# Side-chain swaps in a minibinder for a cyanobacterial HTH protein

The target is an HTH domain-containing protein from Cyanophyceae, possibly a single domain of it.

Target sequence: MSRHLERLLQLDTLIRSNQRYTAGGLALAVERSDRTVRSDLAFLRDRLNAPLLYSKTKGYHYTDPDWRLPSITLTLFNHSGQRKIITLA

Starting binder: SNVVPAGNGIYELLLRLPDERGELIVTIPYPRSAEELVEEFAEEIIEEVVRAARELGASEEQLREIIRQVREFIAEVRERRDRRRRQ

Co-folded model of the target and the binder:
Amino acid sequence: MSRHLERLLQLDTLIRSNQRYTAGGLALAVERSDRTVRSDLAFLRDRLNAPLLYSKTKGYHYTDPDWRLPSITLTLFNHSGQRKIITLA
Amino acid sequence: SNVVPAGNGIYELLLRLPDERGELIVTIPYPRSAEELVEEFAEEIIEEVVRAARELGASEEQLREIIRQVREFIAEVRERRDRRRRQ
Repeated sequence: MSRHLERLLQLDTLIRSNQRYTAGGLALAVERSDRTVRSDLAFLRDRLNAPLLYSKTKGYHYTDPDWRLPSITLTLFNHSGQRKIITLA
Repeated sequence: SNVVPAGNGIYELLLRLPDERGELIVTIPYPRSAEELVEEFAEEIIEEVVRAARELGASEEQLREIIRQVREFIAEVRERRDRRRRQ
């Protein structure tokens, strides 16, 4: 799994934890620059349609707690019926 | 093309290899934000597919064909997304 994808998954977990993270707090937690984390947050919000907001009282949080990071499932079979299932995100 | 809509915004790729080593079924569930994930992580998808195909006994020739077809699938996902943005 790429470090970018791993970082998005980490950020999603931290945001759901409801621990009042600022962008700087998230950056410290995932060991990346503020700029990188702000770019990741923009990716979540703008391209993945995450309902992400910041407020002083809640930090970064999802306004819809039922929203989930999208996932992709790949299934491969061979002619003998053996299979592999790959899930991303 | 092996990319067909499955209704409800789901894409399926059926990859059938010439010597019957496998079929690849790729499902992109609704909502459409999964298309953005496919585009952003295209190379990770290819790496995971290749790894899985090797574990299922794919030859080097089959791996080259798998990579080609997965890349075509990714390109089709991107093109369909781009058409929707123009509407």

All structures here are computed models, and every binding outcome is a prediction drawn from them, not a measurement.

(1) Ile45Thr + Ala52Val alters the binder's first helix, where Ile45 touches target Leu88 and Ala52 touches target Leu76 and Lys84. Predicted binding is greatly diminished relative to the starting design, which remains the current lead. The mutant cannot be placed reliably. Threonine adds polarity, valine adds bulk, and both are β-branched and less suited to a helix, so either could be responsible.

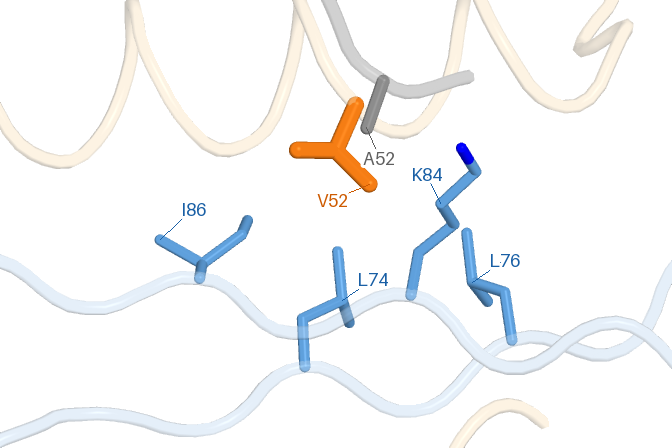
Ala52Val near target Leu76 and Lys84, with the old side chain gray, the new one orange and target residues blue. Dashes in these pictures mark polar contacts in a single prediction; the text follows the consensus of the predictions, so the two can differ.

(2) In Arg21Lys + Ile25Val + Leu37Phe + Phe41His, loop residue Arg21 grazes target His79, and strand residue Ile25 meets target Phe77. On the helix, Leu37 touches target Ile72, and Phe41 touches target His4, Leu5 and Leu8. The modelled mutant is seemingly a far weaker binder. Its position is unresolved, though a polar histidine plausibly suits the target's leucines poorly.

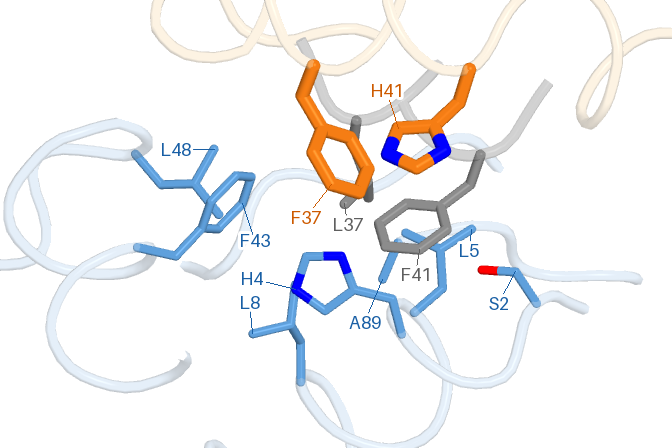
Leu37Phe and Phe41His with target His4, Leu5, Leu8 and Phe43.

(3) Glu48His replaces a helix residue lying against target Ile86. Predicted binding is about unchanged, and the swap is not kept. Histidine retains that contact, adds target Leu88 and hydrogen-bonds to the backbone of target Met1. Extra contacts need not bring an advantage.

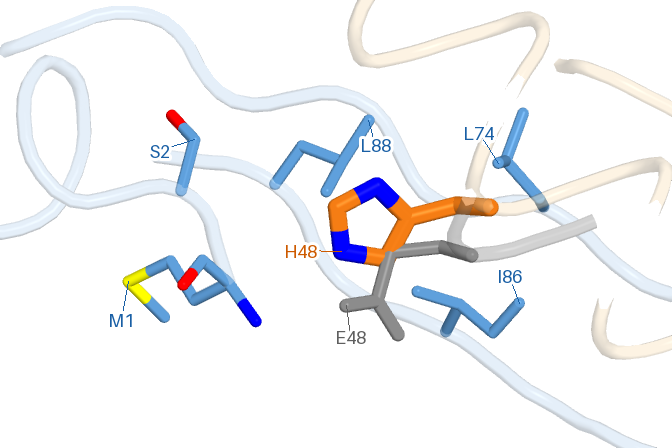
Glu48His with target Met1, Ile86 and Leu88.

(4) Ser33Pro changes a residue at the start of the helix that only brushes target Leu48 and Pro70. The swap is predicted to weaken binding. No dependable complex emerges, so contacts cannot explain the result. Proline may constrain the backbone awkwardly or remove a helix-capping role of serine.

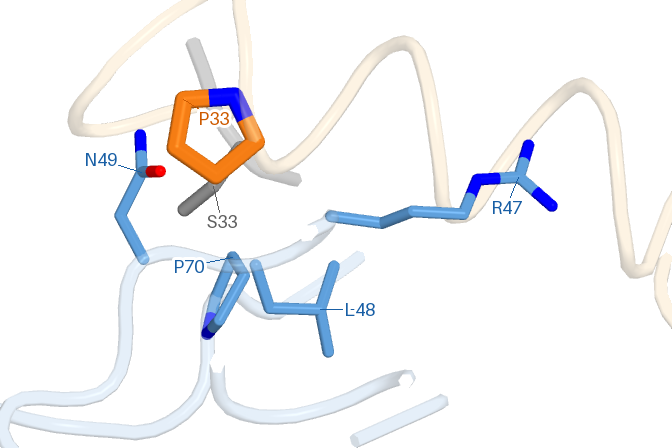
Ser33Pro near target Leu48 and Pro70.

(5) Pro29Arg falls in the binder's second strand, at a residue with no lasting target contact. The mutant is predicted to be a far better binder and becomes the current lead. Arg29 forms a backbone-to-backbone hydrogen bond with target Thr73. Binder Tyr30 and Ala34 gain target Ile72 and Pro70 respectively, while binder Leu56 trades target Phe77 for Asn78. Proline has no amide hydrogen, so its removal probably lets the two strands pair further, which may matter more than arginine's charge.

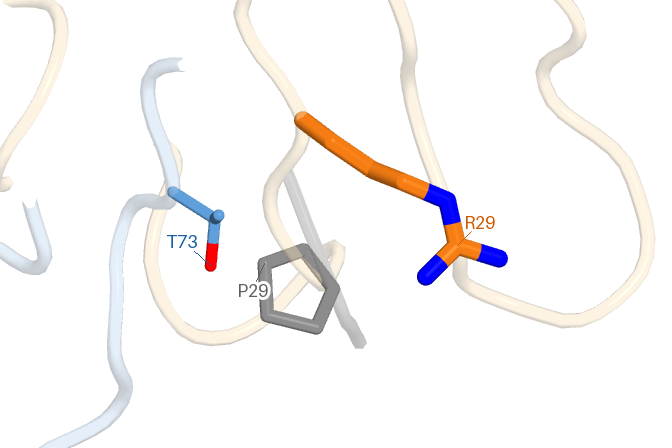
Pro29Arg beside target Thr73, with the earlier binder superposed on the mutant's pose.

(6) Val26Asn + Glu36Asp + Phe41Tyr + Glu44Ser spans strand and helix. Val26 touches target Leu76, Glu36 forms a salt bridge with target Arg47, Phe41 contacts target His4, Leu5, Leu8 and Phe43, and Glu44 hydrogen-bonds to target Ser2. Predicted binding is greatly diminished, and the lead stands. Asn26 loses its contact, Asp36 its salt bridge and Ser44 its hydrogen bond. Tyr41 keeps target Leu5 but shifts toward Ile72, Leu88 and Ala89. Disturbed hydrophobic packing may contribute, but no swap can be singled out.

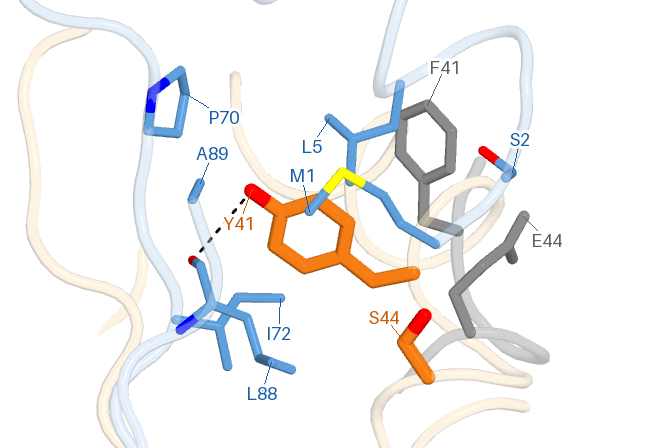
Phe41Tyr and Glu44Ser with target Ser2, Leu5, Ile72 and Leu88.

(7) In Val26Tyr + Thr27Asn + Ser33Trp + Arg51Tyr, Val26 touches target Leu76, and the backbone of Thr27 pairs with target Thr75. Ser33 lies at the fringe of target Leu48 and Pro70, and Arg51 has no regular partner. The mutant appears far weaker in the model and is set aside. Its docking is uncertain. The large rings may crowd the interface, and asparagine favors a strand less than threonine does.

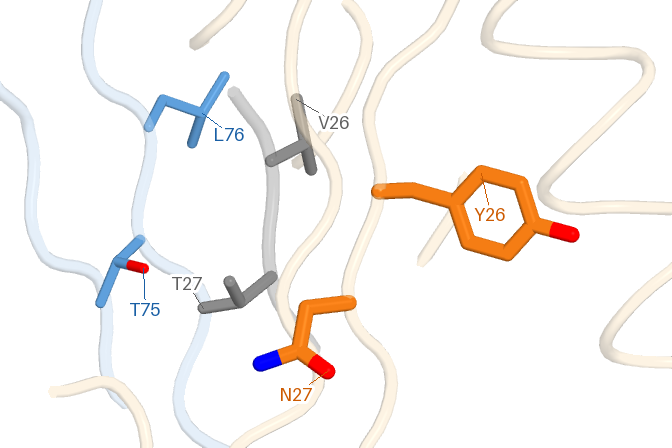
Val26Tyr and Thr27Asn near target Thr75 and Leu76, with the mutant superposed on the lead's pose.

(8) Ala34Asp + Phe41Asn replaces two helix residues, Ala34 against target Pro70 and Phe41 against target His4, Leu5, Leu8 and Phe43. Predicted binding is sharply reduced, so neither is kept. No trustworthy arrangement is found. Both swaps put polar groups against largely nonpolar surfaces, probably at the cost of shedding water without compensation.

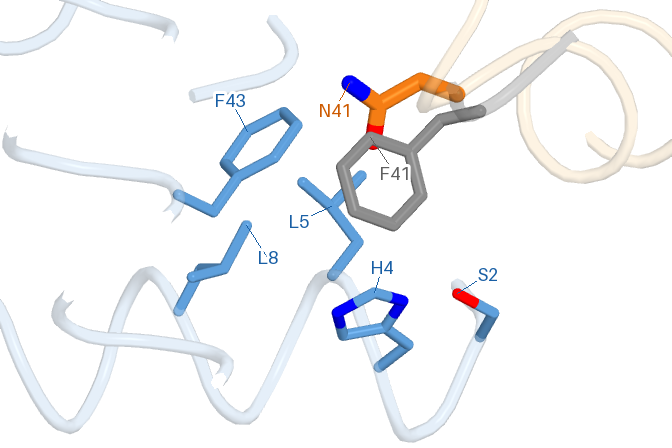
Phe41Asn near target His4, Leu5, Leu8 and Phe43, with the mutant superposed on the lead's pose.

(9) Leu56Met changes a residue late in the helix that touches target Leu76, Asn78, Gln82 and Lys84, with a backbone hydrogen bond to Asn78. The swap leaves predicted binding much as it is and is not adopted. Methionine preserves these interactions and also reaches target Phe77. Either flexible hydrophobic side chain seems to fill the site adequately.

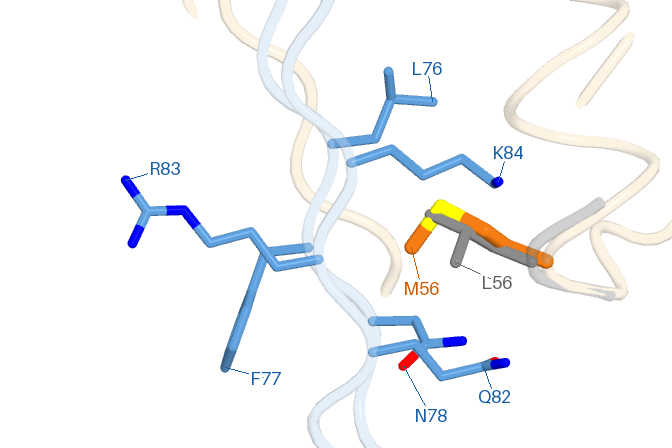
Leu56Met among target Leu76, Phe77, Asn78, Gln82 and Lys84.

(10) In Leu24Tyr + Ala34Pro + Ile45Asp + Glu55Gln, Leu24 touches target Asn78 and Ala34 target Pro70. Ile45 lightly contacts target Ile72, Leu74 and Leu88, and Glu55 forms a salt bridge with target Lys84. The mutant is predicted to be far poorer than the current lead. The model settles on no clear complex. A carboxylate among hydrophobic residues and the removal of a charge pair are both plausible causes.

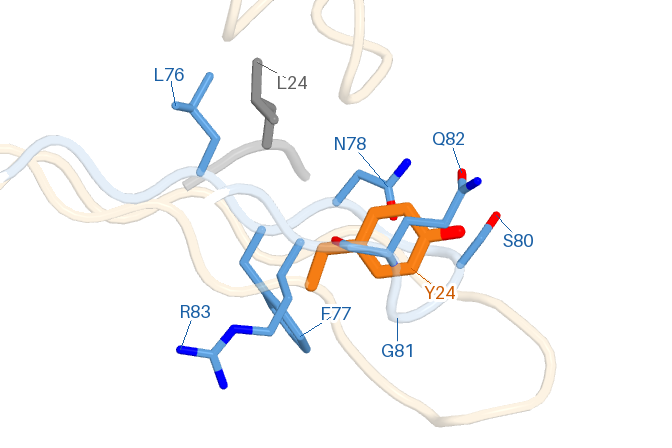
Leu24Tyr near target Phe77 and Asn78, with the mutant superposed on the lead's pose.

(11) Arg21Thr + Ala34Asn alters the glancing contact with target His79 and the contact with target Pro70, respectively. Predicted binding is greatly diminished, and both swaps are dropped. The binder's placement is again doubtful. Since Arg21 has so little contact, crowding at position 34 is the likelier explanation, though it is not tested alone.

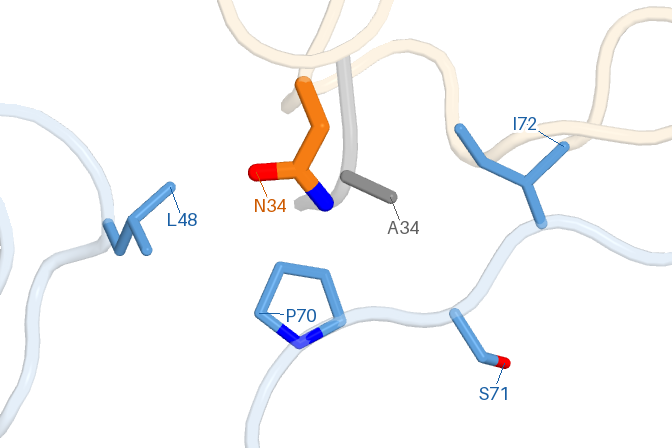
Ala34Asn near target Pro70, Ser71 and Ile72.

(12) In Thr27Ile + Leu37Asp + Val49Leu + Leu56Met, Thr27 pairs with target Thr75, and Leu37 touches target Phe43, Leu48 and Pro70. Val49 meets target Leu74, and Leu56 sits between target Leu76 and Lys84. The modelled mutant is seemingly far weaker, and the lead stands. Ile27 and Met56 add target Phe77, and Leu49 adds target Leu76, but Asp37 retains only target Phe43. Nearby binder Tyr30 and Ala34 also lose contacts, suggesting that the new charge loosens this hydrophobic corner.

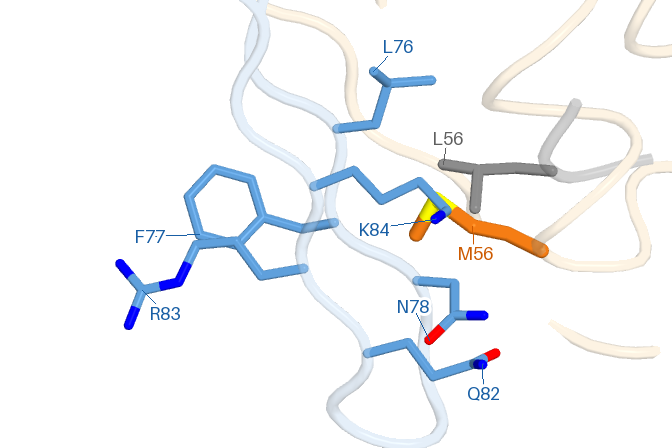
Leu56Met with target Leu76, Phe77, Asn78 and Lys84.

(13) Tyr30Phe + Leu56Met combines a strand position touching target Ile72 with the helix position beside target Leu76, Asn78, Gln82 and Lys84. Predicted binding is improved, making this the current lead. Phe30 keeps its contact, and Met56 adds target Phe77 and Arg83. Binder Leu37 leaves target Pro70 and, with binder Ile45, closes on target Ile72. Leu56Met alone was neutral, so the gain probably comes from losing the tyrosine hydroxyl in a nonpolar cluster, or from the combination.

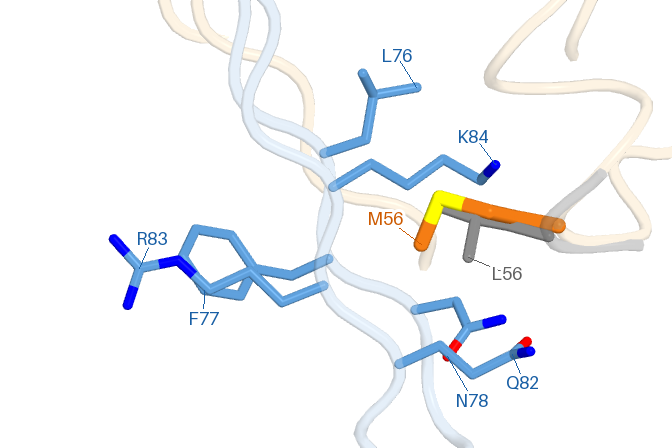
Leu56Met with target Leu76, Phe77, Arg83 and Lys84.

(14) In Arg21Lys + Glu23Phe + Leu24Asp + Ala34Met, Arg21 skims target His79, whose backbone pairs with that of Glu23. Leu24 touches target Asn78, and Ala34 target Pro70. The swaps are predicted to weaken binding greatly and are discarded. Lys21 loses contact, Phe23 moves to target Leu76 and Asn78, and Asp24 pairs with the backbone of target Phe77. Met34 stays on target Pro70, but binder Leu37 and Val38 leave target Ile72. The strand pairing appears to slip, perhaps unsettling the helix too.

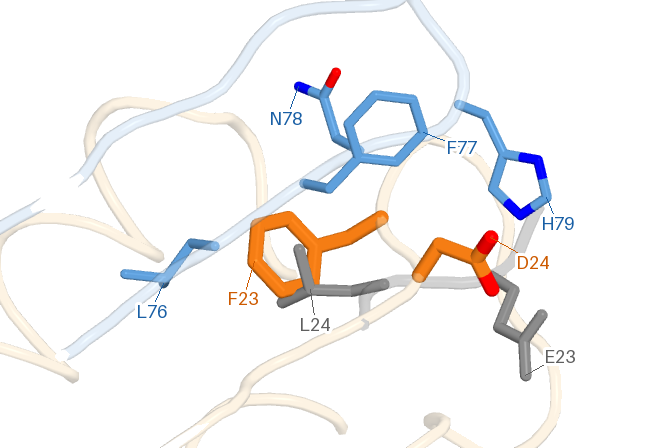
Glu23Phe and Leu24Asp along target Leu76 to His79, with the lead superposed on the mutant's pose.

(15) Glu48His recurs in a lead where Glu48 touches target Leu88 and hydrogen-bonds to the backbone of target Met1. The mutant is predicted to be on par with the current lead, which is retained. Histidine keeps the contact but not the bond, while binder Glu44 gains a hydrogen bond to the backbone of target Leu5. Position 48 again seems tolerant.

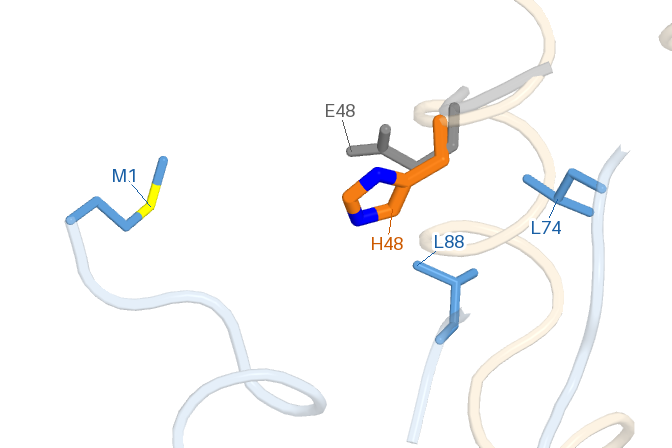
Glu48His with target Met1, Leu74 and Leu88.

(16) In Arg21Tyr + Glu23Gln + Glu36Asp + Glu48Arg, Arg21 grazes target His79 and Glu23 pairs with its backbone. Glu36 forms a salt bridge with target Arg47, and Glu48 contacts target Met1 and Leu88. Predicted binding is enhanced, and the mutant becomes the current lead. Tyr21, Gln23 and Asp36 preserve their predecessors' interactions, while Arg48 keeps only target Leu88. Binder Glu44 now touches target Leu5 and bonds to the backbone of target Ser2. These small shifts do not explain the gain or identify its source.

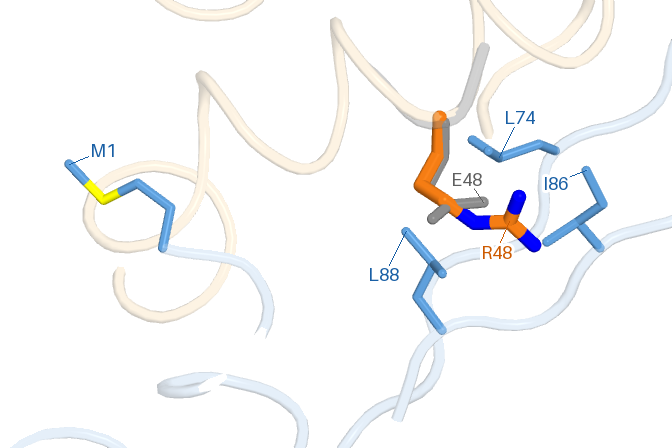
Glu48Arg with target Met1, Ile86 and Leu88.

(17) Tyr21Ser + Ile28Tyr changes the loop residue brushing target His79 and a strand residue against target Leu74. The modelled mutant is seemingly far weaker and is not kept. Ser21 loses contact, while Tyr28 spans target Leu74 and Ile72, and binder Ile45 moves from target Ile72 to Leu88. The larger ring may wedge into a cluster that was already well filled.

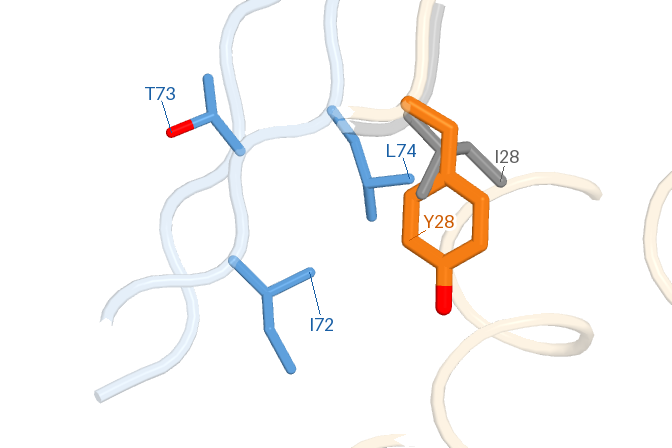
Ile28Tyr beside target Ile72, Thr73 and Leu74.

(18) Glu44Tyr + Met56Asp replaces two helix residues. Glu44 touches target Met1 and Leu5 and bonds to the backbone of target Ser2, while Met56 contacts target Leu76, Phe77, Asn78, Gln82 and Lys84. Predicted binding is sharply reduced, and the lead stands. Tyr44 lies on target Met1 and Leu88 without the hydrogen bond. Asp56 bonds to target Asn78 and forms a salt bridge with Lys84, but gives up the other contacts. Binder Gln23 also loses its backbone pairing. The new salt bridge apparently cannot offset these losses.

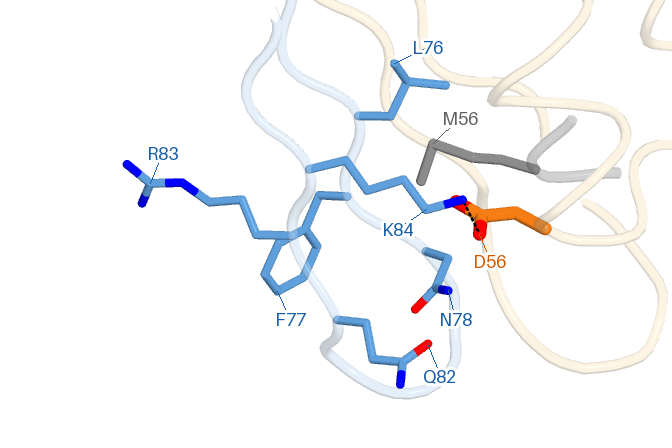
Met56Asp among target Leu76, Phe77, Asn78 and Lys84.

(19) In Phe30Ile + Ser33Asn, Phe30 rests on target Ile72, and Ser33 lightly touches target Leu48 and Pro70. The swaps are predicted to weaken binding and are not adopted. Both new residues keep these contacts, but binder Ile45 leaves target Ile72 as binder Ala34 reaches it. Isoleucine may fill the cluster less well than a ring, although a cost from replacing serine is equally possible.

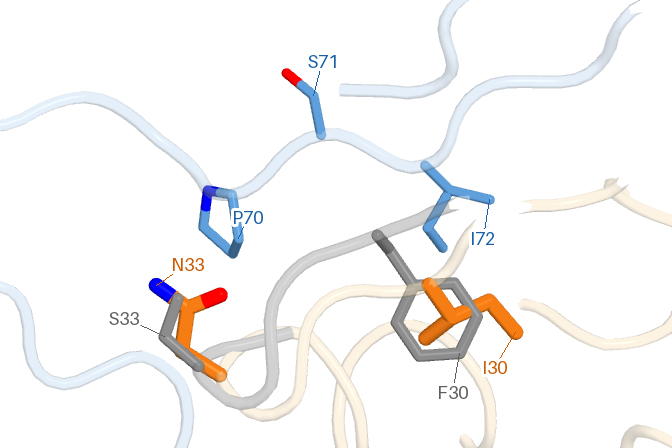
Phe30Ile and Ser33Asn near target Pro70, Ser71 and Ile72.

The best design overall is mutant 16, which carries Arg21Tyr + Glu23Gln + Pro29Arg + Tyr30Phe + Glu36Asp + Glu48Arg + Leu56Met. It is predicted to bind far better than the starting design, through a confidently modelled interface.

Final binder: SNVVPAGNGIYELLLRLPDEYGQLIVTIRFPRSAEDLVEEFAEEIIERVVRAAREMGASEEQLREIIRQVREFIAEVRERRDRRRRQ

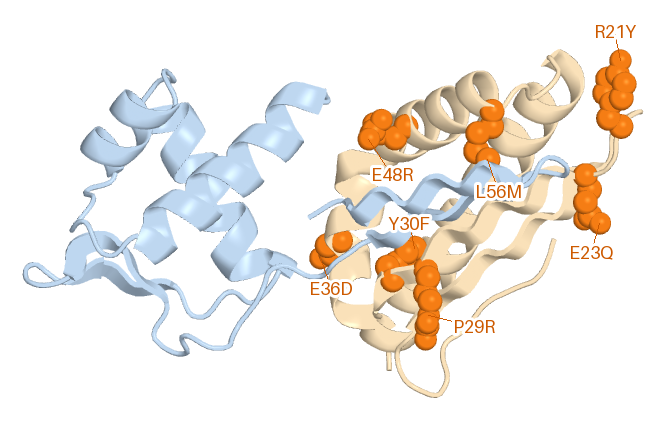
The final complex, with the target pale blue, the binder pale orange and side chains that differ from the start as orange spheres.

The predictions favor a binder that lays an unbroken strand along the target's own. Binder positions 23, 25, 27 and 29 pair through their backbones with target His79, Phe77, Thr75 and Thr73, and replacing proline at 29 gives the largest predicted gain.

Beside this strand, the models favor closely fitted hydrophobic side chains. Binder Phe30, Leu37, Val38 and Ile45 surround target Ile72, binder Ile28 and Val49 cover target Leu74, and binder Val26 and Ala52 meet target Leu76. Binder Phe41 lies against the target's first helix, small Ala34 fits at target Pro70, and leucine or methionine serves at binder position 56. At the edges, acidic binder residues 36 and 55 face target Arg47 and Lys84, binder Glu44 bonds to the target's amino-terminal segment, and binder position 48 accepts varied side chains.

The predictions argue against proline at binder positions 29 and 33, polar groups at 26, 37, 41, 45 and 56, and added bulk at 28, 34 and 52. Only the proline effects rest on single swaps, so the other cautions are inferences from combined changes.